Our target was an SCP2 domain-containing protein, with this sequence: MADLSFLSDGWLEALGEAGAALPARPGVDGVVRFVMTSTPHGKVQFRLVIVDGRVAELLPGRDGEAEATVTWKYADAVAQFSGDLDPDEAYMTGRCKVEDDYARYVFDLRPVFGSGEWTRLLRDLAARSEF

We started from this 94-residue minibinder: MSPKEILKELVRKRLKKKGQSDEDIEILVEIMDEMLDILAELVERLEKKAKKMGKKEQKIYLKALKKVIKQKAKDLVDSYLPFYGPEKLKEAKQ

In silico complex, binder last:
Amino acid sequence: MADLSFLSDGWLEALGEAGAALPARPGVDGVVRFVMTSTPHGKVQFRLVIVDGRVAELLPGRDGEAEATVTWKYADAVAQFSGDLDPDEAYMTGRCKVEDDYARYVFDLRPVFGSGEWTRLLRDLAARSEF
Amino acid sequence: MSPKEILKELVRKRLKKKGQSDEDIEILVEIMDEMLDILAELVERLEKKAKKMGKKEQKIYLKALKKVIKQKAKDLVDSYLPFYGPEKLKEAKQ
């Protein structure tokens, strides 16, 4: 049974906590904004601050600076954040839109978001989540 | 005819249309080499996935993939070119 609503404050907190436990990857740094559109709660967005391959901060809301912005329609966000969609495939097939410093997300942060550890994190979180 | 060489040619064509000299084009392609490797790997993975589809679905998928490759080469150039003016190209030669 799920105890977290997808994109709720509790879900975001759980994502940030789990992301802080990722393996260290020295020098893999960046700030990415994730934007989810057409959700049951309207537009939801947050930033992930990645330092040495780990989530140092998860910052809900639209405020603040980000180097790259990745936008998902709700159905694609559900697939992505349930661990069912390969982020490389999502990017290549247009199931997400990457703006601003696109190379930061697609290439520089790929060791984090394309990792098996990230996919496992998302699947573990999804098992506790209601989409 | 490898995916990487296709991507390189598309990148060169885009850079030429953006007014870059042949010398600067080759420097920029070299700067993008690792990213071109990654994109080529992704193309190869998608082509491999397509081979597991039914023939009609495969044809549609591969046709769409051709359009995607062109768009991603354009995106790569457009994301990099604003950050590589004459000063940064001079530094990159080092």

Every structure and every effect on binding that follows was computed, not measured.

Round one made Arg45Lys + Lys72Ile in the starting design, our first reference. On the binder's second helix, Arg45 had formed salt bridges with target Asp86 and Asp88. On its third, Lys72 had rested against target Tyr91 and Met92 and hydrogen-bonded to the Tyr91 backbone. The calculation disfavored the pair. It found no reliable binding arrangement, and neither mutation could be singled out.

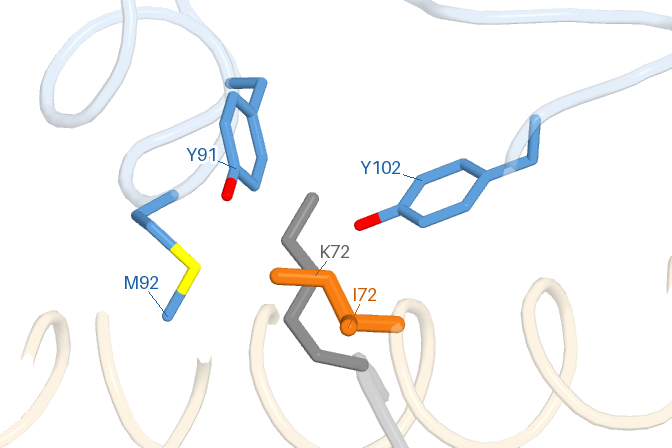
Lys72Ile is shown near target Tyr91, Met92 and Tyr102, with the old side chain gray, the new one orange and target residues blue. Each close-up shows one of several predicted models, with close polar atoms joined by dashes; the text goes by what most predictions agree on, which may be fewer bonds.

Round two made Leu42Met on helix 2, where the leucine had touched target Asp88 and Met92. This was predicted to strengthen binding, and it became the reference. Methionine kept both contacts and reached target Tyr91, while binder Glu41 gained a salt bridge to target Arg110. A longer, flexible, unbranched hydrophobic chain probably fitted this spot better.

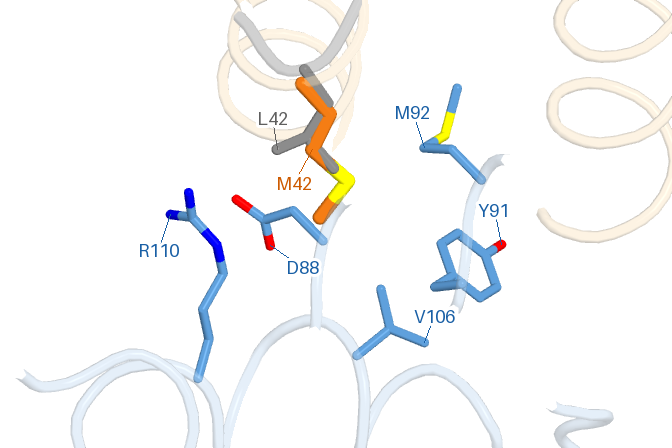
Leu42Met is shown among target Asp88, Tyr91, Met92 and Arg110.

Round three took us to helix 3 with Tyr61Arg, replacing a tyrosine that had no lasting contact with the target. Predicted affinity was far lower. Arginine found no steady partner either, and farther along the helix, binder Phe83 left target Asp100 and Asp101 while binder Tyr84 lost its hydrogen bond to Asp101. Nothing at the mutated site explained so large a drop.

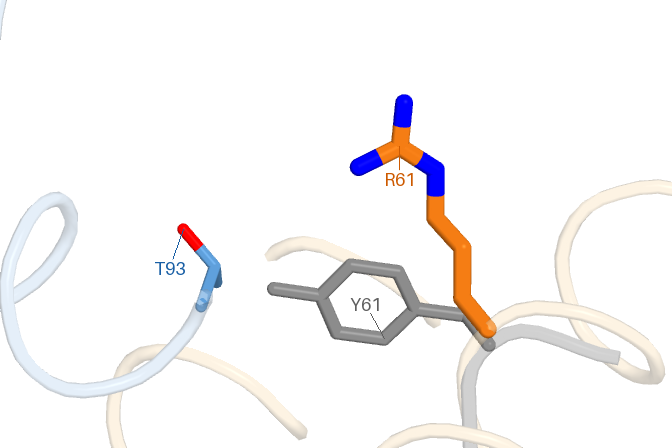
Tyr61Arg is shown with target Thr93.

In round four, Leu39Phe replaced a helix 2 leucine that lay against target Phe107. The mutation was disfavored by the calculation. The new ring touched target Met92 instead, which suggested that it was too bulky for the leucine's place beside Phe107.

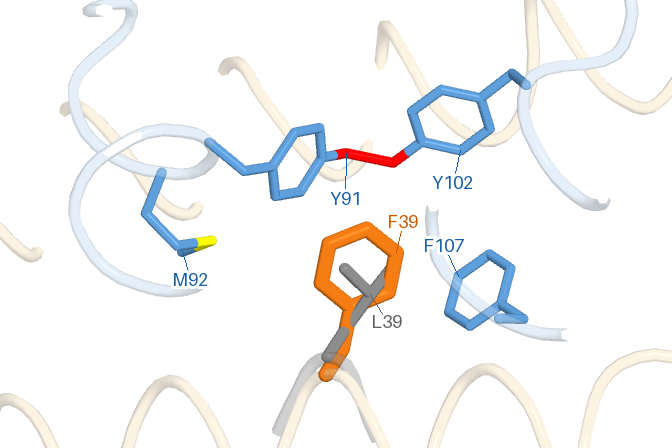
Leu39Phe is shown near target Met92 and Phe107.

Round five combined Leu39Val + Phe83Met. The leucine had touched target Phe107, and the phenylalanine, on helix 3, target Asp100 and Asp101. Together they were predicted to weaken binding. Valine still reached Phe107 and binder Tyr80 picked up target Ala103, but methionine had no stable partner and binder Tyr84 let go of Asp101. Either the shorter chain at 39 or the missing ring at 83 could have been responsible.

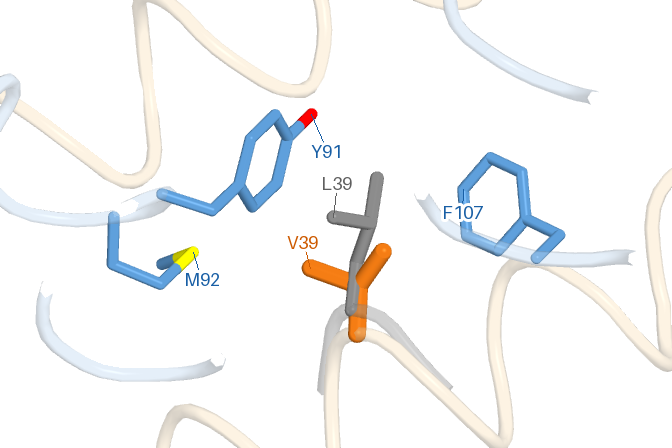
Leu39Val is shown with target Tyr91, Met92 and Phe107.

Round six tested Lys72Ile alone, at the lysine that contacted target Tyr91 and Met92. Predicted affinity fell below the reference. Isoleucine still touched both, but its hydrocarbon side chain could not hydrogen-bond to the Tyr91 backbone. That was a likely cost, although contacts also shifted elsewhere along helix 3.

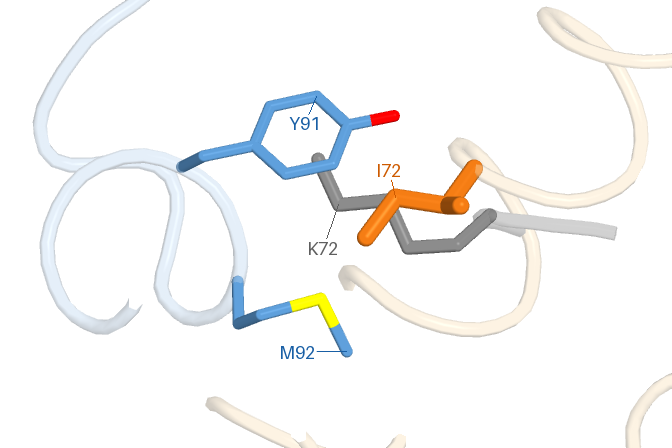
Lys72Ile is shown beside target Tyr91 and Met92.

Round seven made Met42Arg, at the methionine lying against target Asp88, Tyr91 and Met92. The calculation strongly disfavored it. No dependable model of the complex emerged, so we could only infer that a charged group was poorly tolerated in this partly hydrophobic spot.

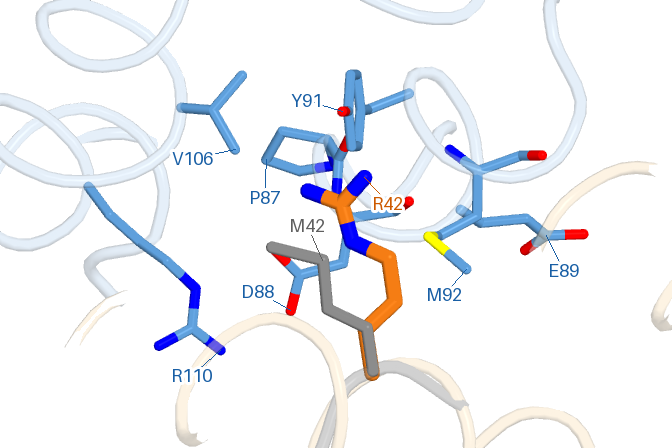
Met42Arg is laid onto the earlier design's pose, among target Asp88, Tyr91, Met92 and Arg110.

In round eight, Met35Gly removed a helix 2 side chain that had leaned on target Phe107. Binding was predicted to weaken. Glycine only grazed the ring, and binder Phe83 and Tyr84 again lost contacts. Leaving Phe107 less covered was a plausible cause, and glycine may also have loosened the helix.

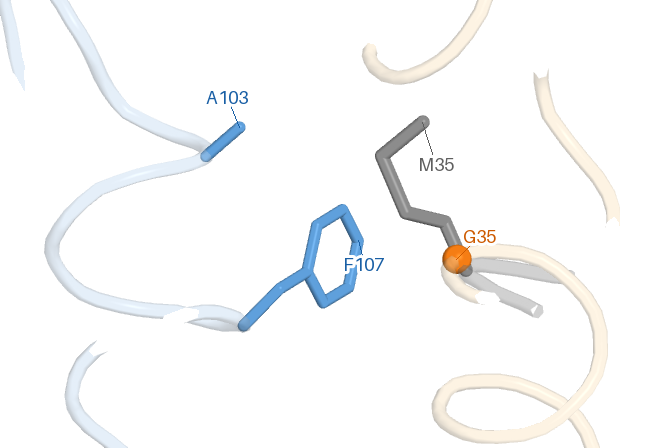
Met35Gly is shown with target Ala103 and Phe107.

In round nine, Val68Gly removed a helix 3 side chain that had leaned on target Met92. The calculation favored this, and it joined Leu42Met in the reference. Glycine hardly reached Met92, but binder Met42, Tyr61 and Tyr80 gained contacts with target Arg110, Glu89 and Ala103, respectively. Less bulk here may have let the helices settle more comfortably on the target. Notice that the Phe83 and Tyr84 contacts disappeared here too, so their loss alone was a poor explanation for the earlier setbacks.

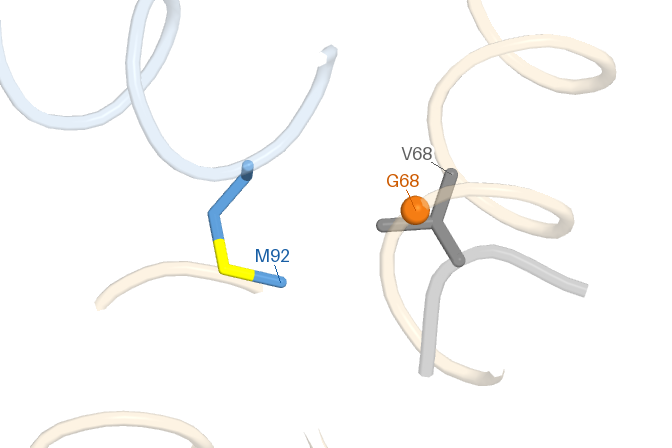
Val68Gly is shown beside target Met92.

Round ten made Met42Arg in this new reference, where the methionine touched target Asp88, Met92 and Arg110. Predicted affinity dropped sharply. Arginine formed a salt bridge with Asp88 and a hydrogen bond to the backbone of target Val106, but it left Met92 and brought its positive charge close to Arg110. Binder Ile38 and Glu41 both lost their hold on Arg110. Repulsion and lost hydrophobic packing apparently outweighed the new polar bonds.

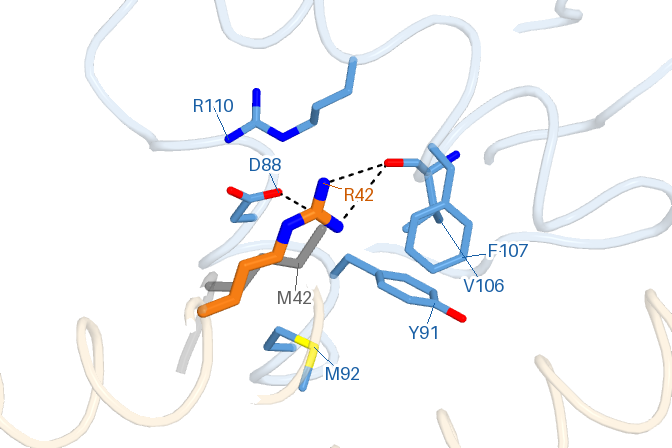
Met42Arg is shown among target Asp88, Met92, Val106 and Arg110.

Round eleven returned to the methionine beside target Phe107, with Met35His. Predicted affinity was higher, and the mutation was carried forward. Histidine kept the Phe107 contact. Elsewhere, binder Leu46 reached target Asp88, and binder Tyr61 and Ser79 gained hydrogen bonds to target Glu89 and Tyr102, respectively. Taken with the glycine result, this suggested that Phe107 needed a side chain against it, and that a compact ring served well.

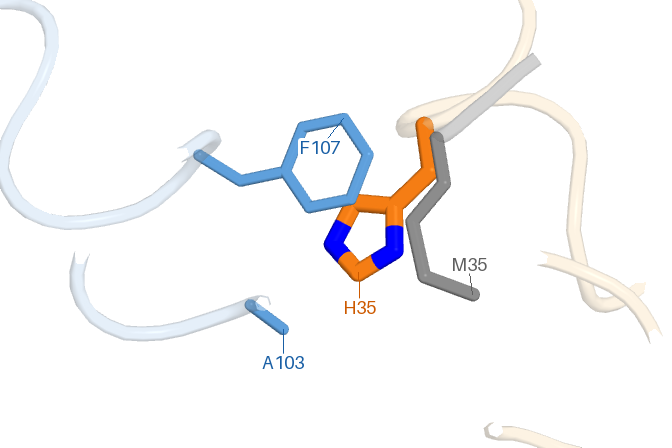
Met35His is shown with target Ala103 and Phe107.

Round twelve paired Glu41Asp + Leu46Asn on helix 2. The glutamate had formed a salt bridge with target Arg110, and the leucine had touched target Asp88, Glu89 and Met92. The pair was disfavored by the calculation. Aspartate preserved the bridge, whereas asparagine kept only Glu89, and binder Tyr61 lost its hydrogen bond. Reduced packing at 46 was a possible cause, but this round could not separate the two mutations.

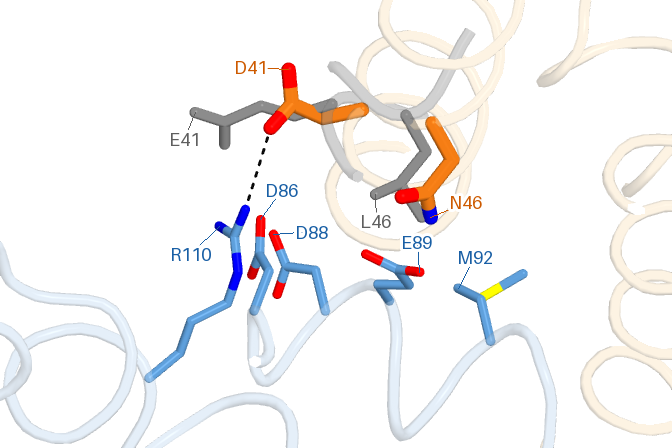
Glu41Asp + Leu46Asn is shown with target Asp88, Glu89, Met92 and Arg110.

Round thirteen brought Arg45Tyr + Ile69Val. The arginine had bridged target Asp86 and Asp88 while sitting near the like charge of target Arg110, and the isoleucine, on helix 3, had only brushed target Met92. The combination was predicted to weaken binding greatly. Tyrosine scarcely reached Asp86, valine remained marginal at Met92, and binder Ser79 lost its hydrogen bond. A bulky ring that gave little in return for the salt bridges may have been costly, though its effect was not isolated.

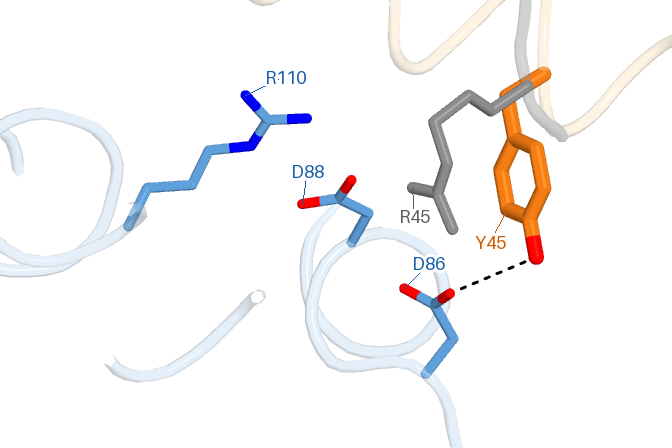
Arg45Tyr is shown near target Asp86, Asp88 and Arg110.

Round fourteen made Gly68Trp, where glycine had minimal contact with target Met92. Predicted affinity was lower. Tryptophan lay against target Met92 and Thr93, but binder Leu46 lost target Asp88 and binder Tyr61 lost target Glu89. Like the original valine, it probably acted as a wedge, making contacts of its own at its neighbors' expense.

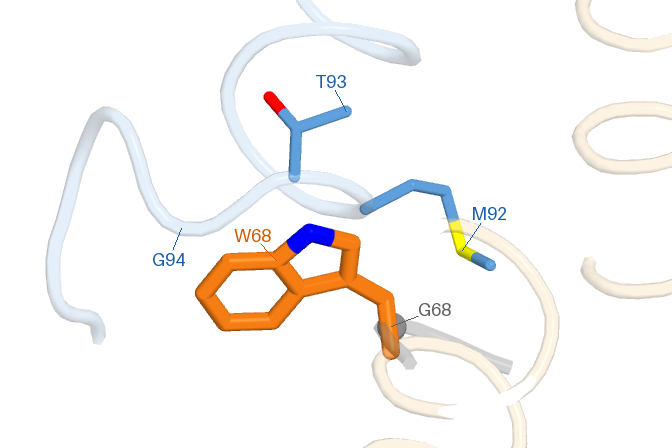
Gly68Trp is shown beside target Met92, Thr93 and Gly94.

Round fifteen changed adjacent helix 2 residues with Met42Tyr + Val43Glu. The methionine had contacted target Asp88, Met92 and Arg110, while the valine had just skimmed Met92. The calculation heavily disfavored the pair. Tyrosine kept those partners and added a hydrogen bond to Arg110, but binder Ile38 and Glu41 lost that same arginine, and the new glutamate hardly touched Met92. The cause might have been the rigid ring, the new charge near a hydrophobic surface, or both.

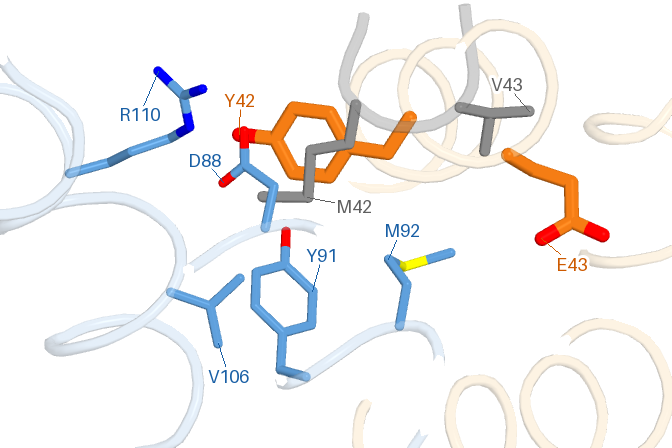
Met42Tyr + Val43Glu is shown with target Asp88, Met92 and Arg110.

Round sixteen tested Leu46Asn by itself, at the leucine spanning target Asp88, Glu89 and Met92. It was predicted to weaken binding. Asparagine again held only Glu89, and binder Tyr61 and Ser79 lost their hydrogen bonds. So this mutation carried a cost even without Glu41Asp, probably because a small polar group could not replace leucine's packing against Met92.

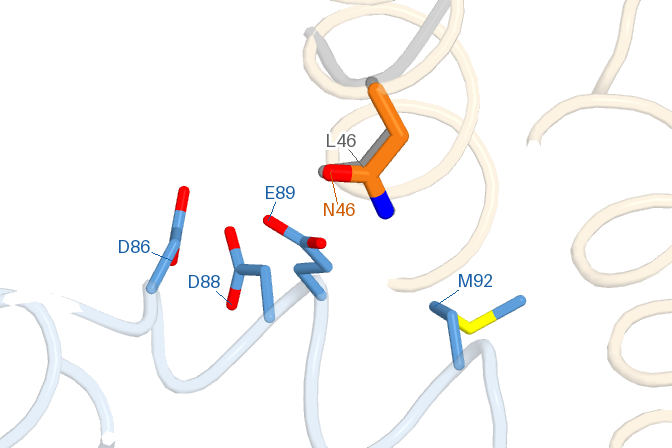
Leu46Asn is shown near target Asp88, Glu89 and Met92.

Round seventeen replaced the same leucine, with the same contacts, through Leu46Tyr. Predicted affinity was much lower. Tyrosine touched target Asp88 and Glu89 and hydrogen-bonded to target Asp86 and the Glu89 backbone, yet it too lost Met92. A hydrophobic side chain of suitable size seemed to matter more here than added hydrogen bonds.

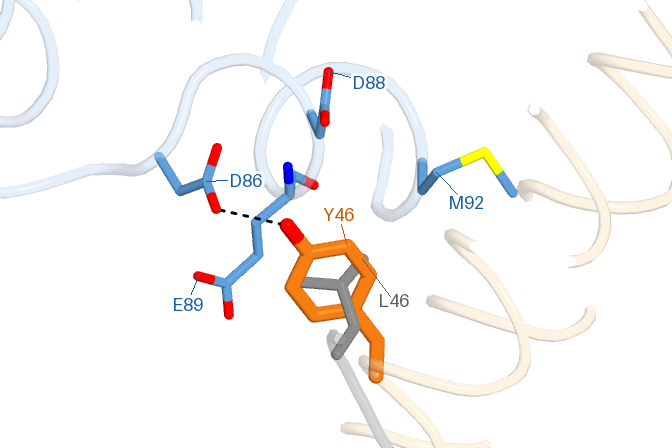
Leu46Tyr is shown with target Asp86, Asp88, Glu89 and Met92.

Round eighteen combined Arg45Gly + Tyr61Arg. The arginine had paired with target Asp86 and Asp88, close to target Arg110, and the tyrosine had touched and hydrogen-bonded to target Glu89. The calculation favored the pair, which entered the reference. Gly45 made no persistent contact, Arg61 formed a salt bridge with Glu89, and binder Lys49 moved its bridge from Glu89 to Asp86. This arrangement may have satisfied the acidic patch while easing repulsion from Arg110. Recall that Tyr61Arg alone had been strongly disfavored in an earlier reference. Its effect may have depended on its surroundings, and neither mutation could take sole credit.

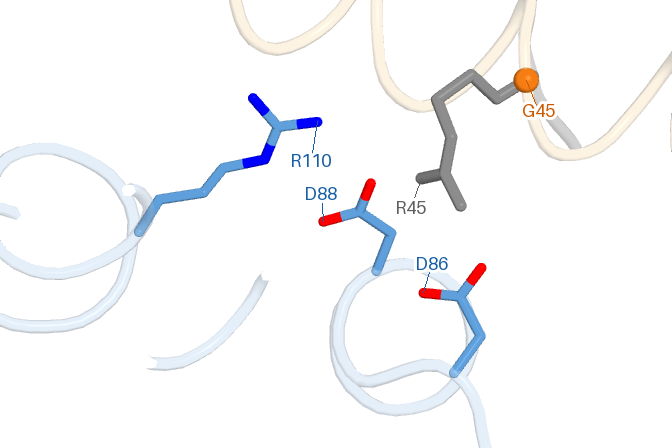
Arg45Gly is shown near target Asp86, Asp88 and Arg110.

Round nineteen made Leu46Tyr next to the new glycine, where the leucine still touched target Asp88, Glu89 and Met92. Binding was predicted to be far weaker. Tyrosine contacted target Glu89 and Thr93, giving up Asp88 and Met92. Removing the neighboring arginine had apparently done nothing to make the ring a good substitute.

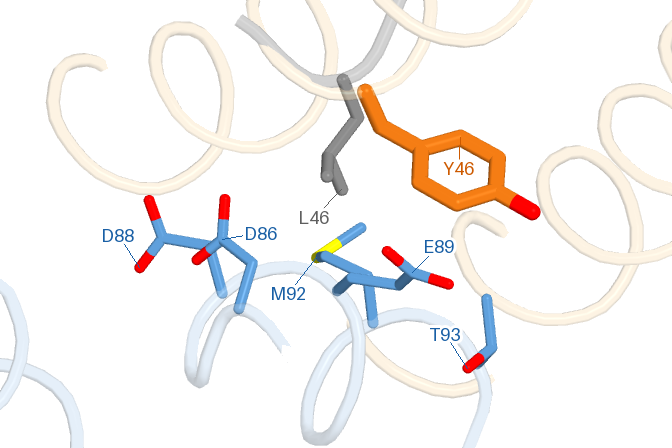
Leu46Tyr is shown among target Asp88, Glu89, Met92 and Thr93.

The best design in the series was therefore the one from round eighteen, carrying Met35His + Leu42Met + Arg45Gly + Tyr61Arg + Val68Gly. Its predicted affinity was far higher than that of the starting design, and its interface was modelled with confidence.

This was its sequence: MSPKEILKELVRKRLKKKGQSDEDIEILVEIMDEHLDILAEMVEGLEKKAKKMGKKEQKIRLKALKKGIKQKAKDLVDSYLPFYGPEKLKEAKQ

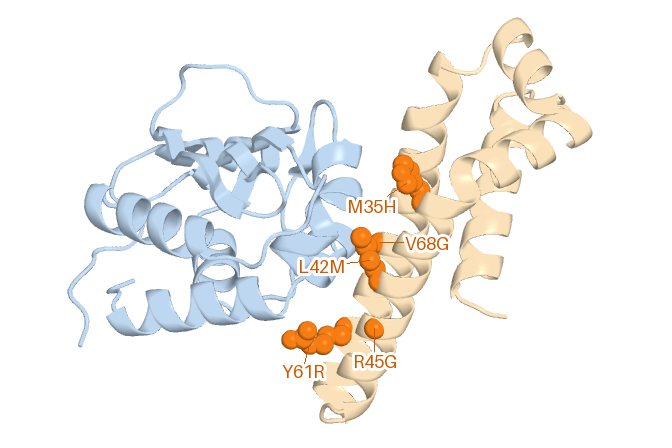
The final complex is shown with the target pale blue, the binder pale orange and the side chains that differ from the start as orange spheres.

So what did this target want from a binder? The predictions favored well-fitted packing around target Met92 and Phe107. Against Met92, that meant a flexible methionine at binder position 42 and a leucine at 46, supported by binder Leu65, with glycine leaving room at 68. Against Phe107, it meant histidine at 35 and leucine at 39, alongside binder Ile38 and Leu76, which were never varied. Lysine was preferred to isoleucine at 72, where it could both pack and hydrogen-bond to the backbone of target Tyr91.

Around that core, the favored design matched charges: binder Glu41 with target Arg110, binder Lys49 with target Asp86, and binder Arg61, introduced together with Gly45, with target Glu89. Binder Ser79 added a hydrogen bond to target Tyr102. The predictions argued against a positive charge at binder position 42, large rings at 39, 46 or 68, a small polar residue at 46, and a missing side chain at 35. At 42 and 46 especially, they favored keeping the hydrophobic contact with target Met92 over trading it for extra polar bonds.